# Designing a nanobody against ApaG

The surface this nanobody covers is a stretch of β-strands and neighboring loops, where charged side chains lie among small and nonpolar ones. It belongs to the Co2+/Mg2+ efflux protein ApaG from Saccharibacter.

Target, possibly one domain of the protein: MKAPPCYTATTHDVVVSVRTFWLEEHSTPEESQYAWLYHVVIDNGSSENLQLLSRSWTTLDANGQREDTQGLGVVGEQPFIAAKGQYQYTSGAELKTPTGFMKGLFHMIAPDSRQHFDITIPTVSLDSPHHGGLIH

Starting nanobody: QVQLVETGGGLVQPGGSLRLSCTASGFSIRLREITWYRQAPGKQRELVAVIGGYDDRTNYTDSVRGRFTISRDNTKNMVYLQMNSLKPEDTAVYYCNVEGVKSWGQGTQVTVSS

Predicted structure:
């Protein structure tokens, strides 16, 4: 089993890592349905406790179709991430093309200082084994 | 064209049950996070229940936890909210929202009255 691709971005002392996994069983290329899992790890390297308030994601497929999403926390949960602590979750994405990209932001607050932060989610390449057969 | 249509609301006595449905058309709900919201007169729209797109993990606002159940049927492109042990404070217009979809349906009115 190949190691999954891993993408990383750092904002101040917060490191966001994303690993992607192609979902063959959930994909139907003949119906233009291509699916991936992505696993997110948020490492809070700062000395402040943080709370994840919301997230926003942008996807861009190979045809240039853009989709923007926003969500409250992670499935309605707004977790606290302790100073020097970690939070992780898994979610899914679907594109109409066999390749594309995702990027986004976590909107966080440091409860003690009441300061708001935008934490960068790395740009993630969503690749599948079907990209070579669909060019042209 | 993208549409969300909520149905299943009505007038019910306290302690009763209702099952709300949200029918999506023009797009697939697969892998999308879905949220039920409600809005009582003079109040802001509030989150009621959320179901994740990947593993169907769920979350609920505290006032409905244990009484309401969110579920989905991806093959029918539908989402449900089973509401049990209804209380007068559950009276509101209920709306569904799907990740990546900016439009709203008309909602469905739930009225709990003795």
């Amino acid at each position: 089993m190949k190691a999954p691709p891993c993408y990383t971005a750092t904002t101040h002392d917060v490191v966001v890592s994303v690993r992607t996994f192609w979902l063959e069983e959930h994909s139907t290329p003949e119906e233009s349905q291509y699916a991936w899992l992505y696993h997110v790890v948020i490492d809070n390297g700062s000395s402040e406790n943080l709370q994840l308030l919301s997230r926003s994601w942008t996807t861009l497929d190979a045809n240039g179709q853009r989709e923007d999403t926003q969500g409250l926390g992670v499935v309605g949960e707004q977790p606290f991430i302790a100073a020097k602590g970690q939070y992780q979750y898994t979610s899914g994405a679907e594109l109409k093309t066999p390749t594309g990209f995702m990027k986004g932001l976590f909107h966080m607050i440091a409860p003690d200082s009441r300061q708001h932060f935008d934490i960068t989610i790395p740009t993630v390449s969503l690749d599948s084994p079907h990209h070579g057969g669909l060019i042209h | 064209q993208v549409q969300l249509v909520e149905t299943g609301g009505g007038l019910v006595q306290p302690g009763g049950s209702l099952r709300l449905s949200c029918t999506a058309s023009g797009f697939s709900i697969r892998l999308r996070e879905i949220t039920w919201y409600r809005q009582a007169p003079g109040k802001q729209r509030e989150l009621v229940a959320v179901i994740g797109g990947y593993d169907d993990r769920t979350n609920y606002t505290d006032s409905v936890r244990g009484r309401f159940t969110i579920s989905r049927d991806n093959t029918k492109n539908m989402v449900y909210l089973q509401m049990n042990s209804l209380k007068p404070e559950d009276t509101a217009v209920y709306y569904c929202n799907v990740e990546g979809v900016k439009s709203w349906g008309q909602g469905t009115q739930v009225t709990v009255s003795s």

Residues are numbered sequentially along each chain, without an antibody numbering scheme. All structures and outcomes here come from computation, with no affinity measured. Each variant is built on and compared with the current lead, initially the starting nanobody. Replacements are always in the binder.

## L31W, R32H and N59Y

This variant comes out far behind in the prediction. In the lead, CDR1 residues L31 and R32 rest against target A35 and G92 and form a salt bridge with target E67, respectively. N59 in CDR2 hydrogen-bonds to the backbone of target V75. The variant cannot be placed reliably, and any of the three replacements could be responsible.

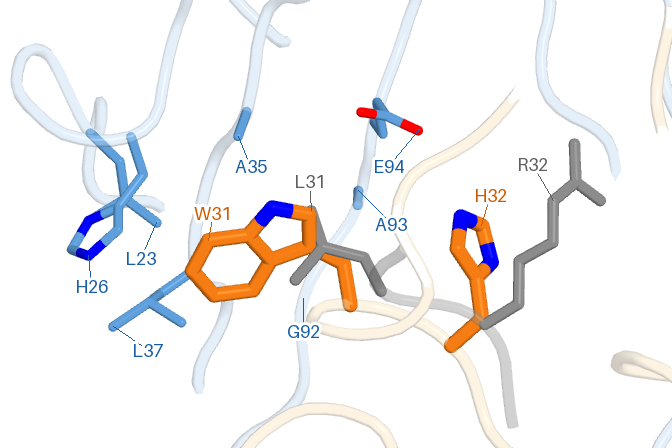
L31W and R32H near target A35, G92 and E94, with old side chains gray, new ones orange and target residues blue. The close-ups each come from a single predicted structure, whose polar contacts are dashed; the text counts only contacts that most of the models share.

## L31S

The prediction puts L31S far behind. Serine is too short and polar to reproduce leucine's contact with target A35 and G92, and no dependable binding geometry emerges. The starting design seems to rely on that nonpolar contact.

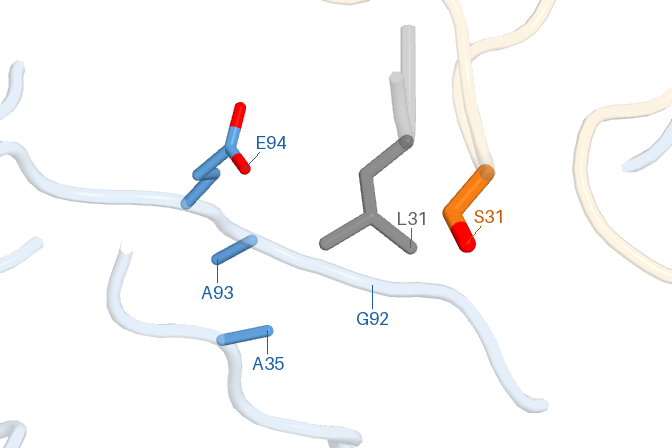
L31S beside target A35, G92, A93 and E94.

## E33R

E33R also finishes far behind in the prediction. Binder E33, in CDR1, forms a salt bridge with target R55 and a hydrogen bond to the target V75 backbone. Arginine reverses the charge, so repulsion from R55 plausibly explains why the model finds no convincing complex.

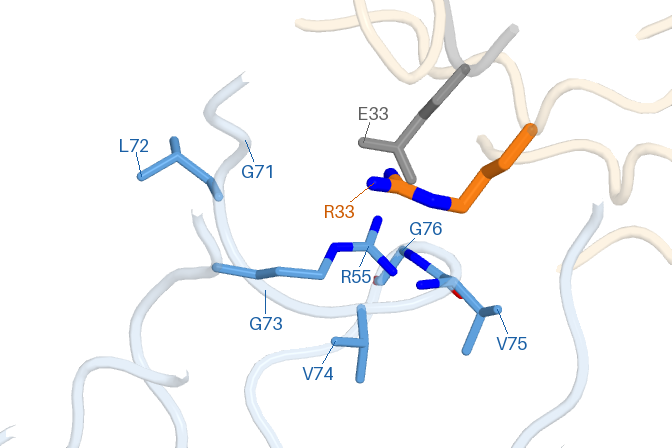
E33R with target R55 and the stretch from G71 to G76.

## V50W

V50W comes out far ahead in the prediction and becomes the current lead. Valine at this CDR2 position touches only target V75, whereas tryptophan covers V75 and G76. Glycine leaves the backbone exposed, which probably suits a broad, flat ring.

The binder also shifts. Its L31 gains contact with target H26, its E33 trades the hydrogen bond to target V75 for one to S91, and its framework Y37 hydrogen-bonds to the target L72 backbone. Binder R57 loses target V75 and the salt bridge to E77. The gain may reflect this whole rearrangement.

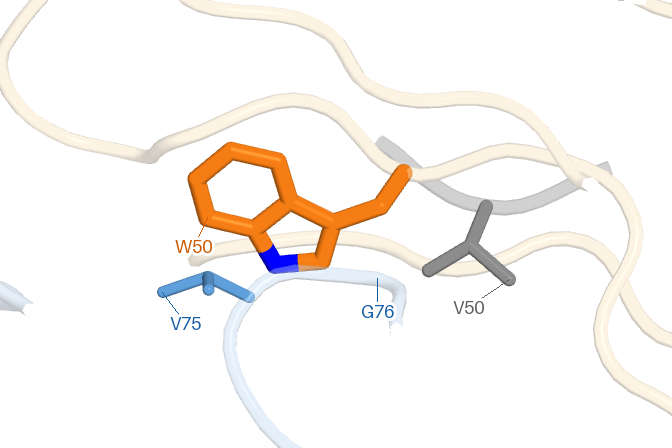
V50W against target V75 and G76.

## E99I

Here the prediction is about level, and the lead is unchanged. Binder E99, in CDR3, only grazes target T69. Isoleucine makes fuller contact there, but binder Y54 loses target G92, so the effects may cancel.

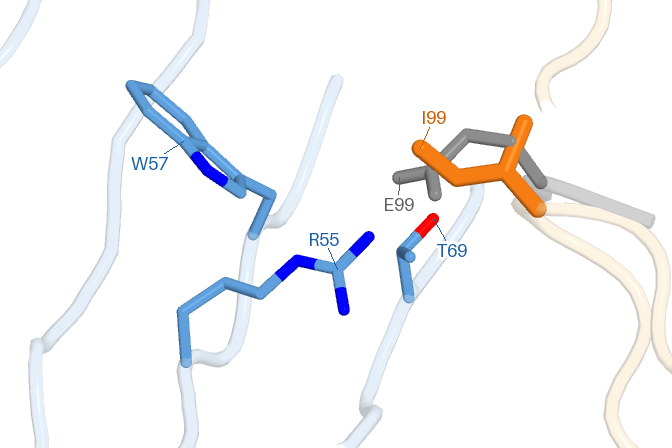
E99I near target R55, W57 and T69.

## E99W

Tryptophan comes out ahead in the prediction and is carried forward. Where glutamate merely brushes target T69, the indole ring lies against target R55, W57, T69 and Q70. It appears to span a patch that the smaller isoleucine reaches only in part.

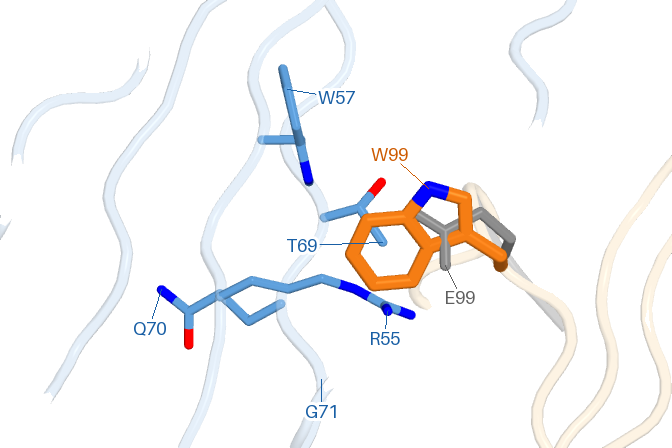
E99W among target R55, W57, T69 and Q70.

## E33Y, W50H and W99T

Together these fall far behind in the prediction. They remove binder E33's charge pairing with target R55 and shrink both tryptophans, which cover the target's V75–G76 loop and the patch around W57. The variant's placement is uncertain, and the three effects cannot be separated.

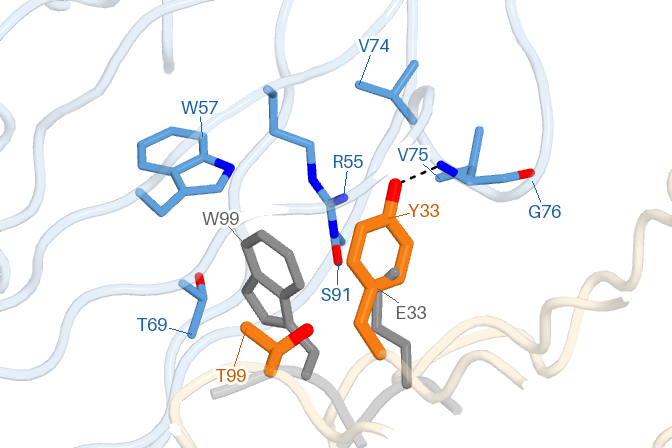
E33Y and W99T with target R55, W57, T69, V75 and S91.

## G100T

G100T ends up behind in the prediction. The CDR3 glycine lightly touches target E67 and T69, while threonine sits more fully against T69. The contacts do not explain the setback, though a branched side chain may restrict a backbone shape that glycine allows.

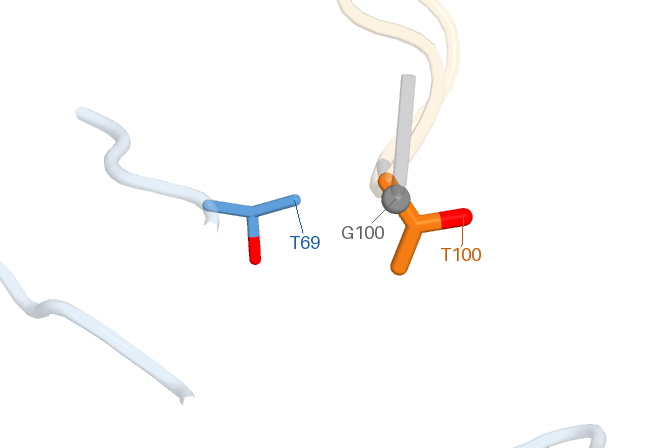
G100T beside target T69.

## R32N

The prediction leaves R32N behind. In the current lead, binder R32 only skims target E94, and asparagine makes no lasting contact. A long, positive side chain may help near this acidic surface even without a fixed salt bridge.

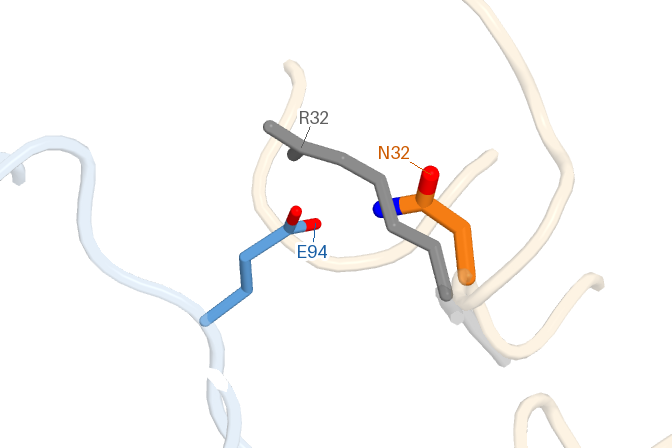
R32N near target E94.

## L31P, R32Y and W99V

This combination lands far behind in the prediction. Binder position 31 moves from target H26 to E94, and the new Y32 touches and hydrogen-bonds to E94 as well. Binder E33 gains contact with target S91. However, valine at 99 keeps only a faint touch on target R55, and binder N59 loses target G76. Giving up the tryptophan's broad contact is a plausible cost, but it is not tested alone.

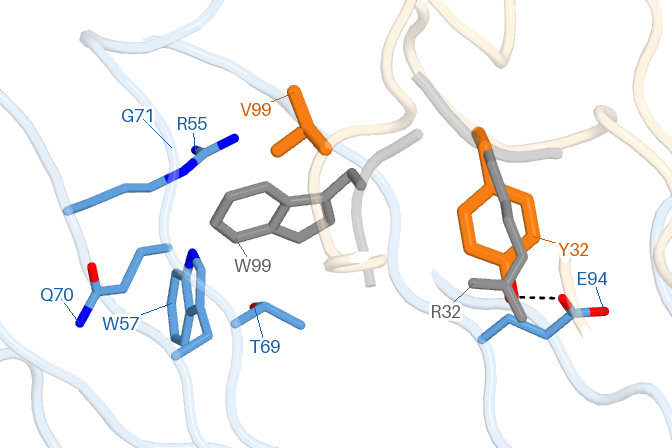
W99V and R32Y with target R55, W57, T69, Q70 and E94.

## N59S

Serine comes out behind in the prediction. Binder N59 hydrogen-bonds to the target V75 backbone and rests against G76, whereas serine just brushes target V75, G76 and E77. It is probably too short to make the same bond.

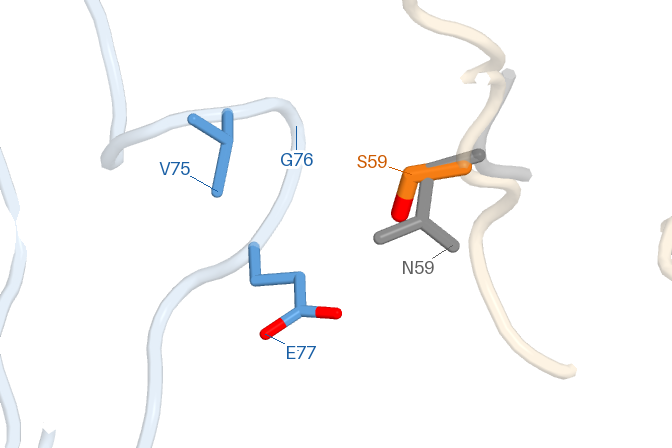
N59S beside target V75, G76 and E77.

## F27K, L31S and Y54F

These three move ahead in the prediction, and all enter the current lead. In CDR1, F27 has no persistent target contact, but lysine forms a salt bridge with target E67. Position 31 gives up target H26, and its serine hydrogen-bonds to target E94. In CDR2, Y54 touches target L37 and G92, while phenylalanine, lacking the hydroxyl, settles against target H26, A35, G92, A93 and E94.

Binder R30 gains contact with target Q33 and a salt bridge to E94, and binder R32 pairs with target E67. Binder W99 loses target R55 and Q70.

No single replacement can take the credit, but L31S shows that context matters: alone in the starting design, it falls far behind. Perhaps F54 now supplies the nonpolar contact that leucine provides there.

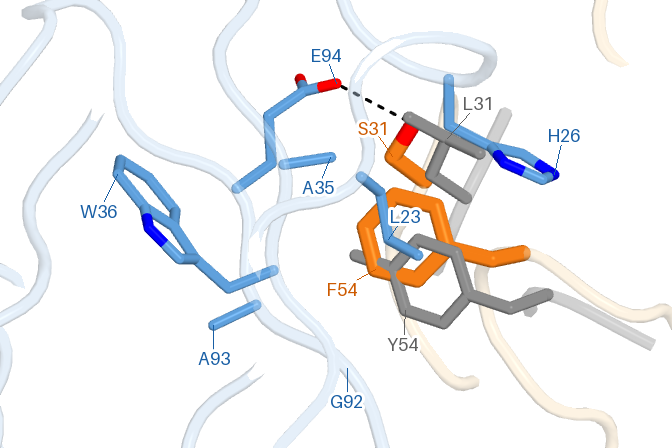
Y54F and L31S with target H26, A35, G92, A93 and E94.

## S31E, N59D and G100A

The prediction places this variant far behind, and it yields no trustworthy arrangement to inspect. Glutamate at 31 would put like charges together where serine bonds to target E94. Aspartate at 59 lacks the amide donor that may bond to the target V75 backbone. Alanine could disturb the backbone hydrogen bond from binder G100 to target T69. Each is only a candidate cause.

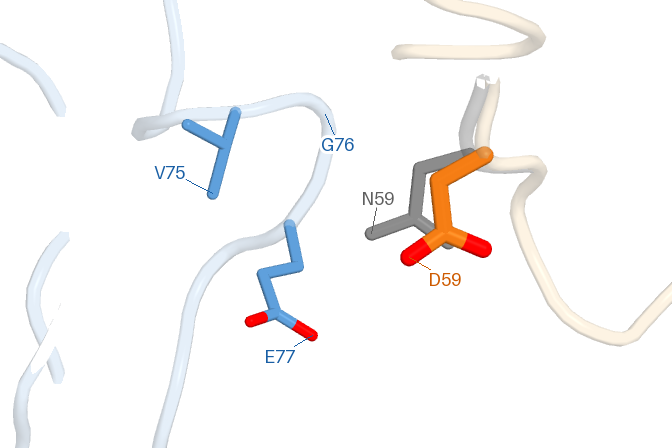
N59D near target V75, G76 and E77, with the variant overlaid on the earlier design's pose.

## R30S, W50V and F54Y

This set, too, comes out far behind in the prediction. R30S removes the arginine that engages target Q33 and E94, W50V shrinks the cover over target V75 and G76, and F54Y adds a hydroxyl to the ring near target A35 and G92. The model cannot settle on a complex. Reversing the earlier V50W gain probably contributes, though the others may as well.

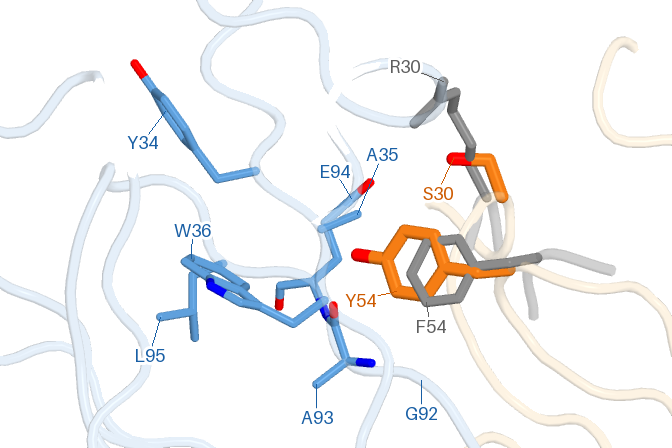
F54Y and R30S near target A35, G92, A93 and E94, with the variant overlaid on the earlier design's pose.

## R32L

R32L trails far behind in the prediction. Arginine forms a salt bridge with target E67, while leucine hardly reaches target E94. Binder K27 switches from target E67 to E94, and binder R30 loses target Q33. New contacts, from binder E33 to the target G92 backbone and binder W99 to target R55, do not compensate. R32 appears to help organize CDR1 against the acidic residues.

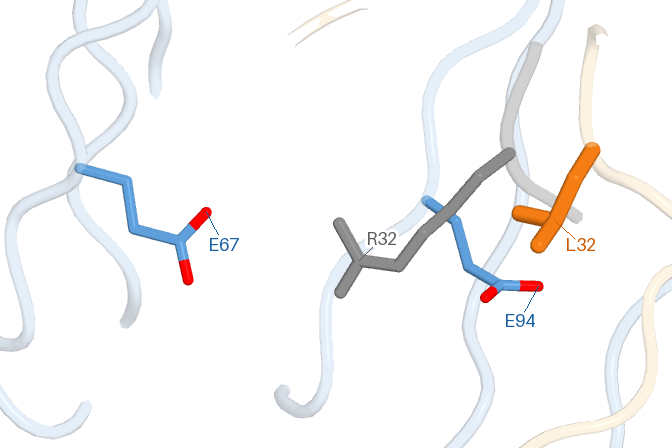
R32L with target E67 and E94.

## What this target wants from a binder

The best design carries F27K, L31S, V50W, Y54F and E99W. It comes out far ahead of the start in the prediction, with a confidently modelled interface.

Final nanobody: QVQLVETGGGLVQPGGSLRLSCTASGKSIRSREITWYRQAPGKQRELVAWIGGFDDRTNYTDSVRGRFTISRDNTKNMVYLQMNSLKPEDTAVYYCNVWGVKSWGQGTQVTVSS

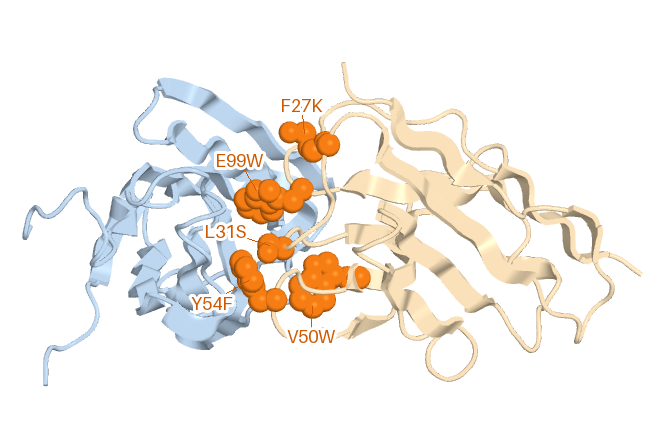
The final complex, with the target pale blue, the binder pale orange and side chains that differ from the start as orange spheres.

The predictions favor broad aromatic side chains at three binder positions: W50 over target V75 and G76, W99 against target W57, T69 and M102, and F54 near target A35 and G92. The tryptophans each have support from a single replacement, while F54 is supported only in combination.

They also favor complementary charges in CDR1, with binder K27 and R32 facing target E67, binder R30 facing target E94, and binder E33 facing target R55. Hydrogen bonds complete the fit, linking binder N59 to the target V75 backbone, binder G100 to target T69 and, in this context, binder S31 to target E94.

The changes to avoid, by these predictions, are reversing the charge at binder position 33, putting a neutral side chain at 32, shortening 59, adding a branched side chain at 100 and shrinking either tryptophan.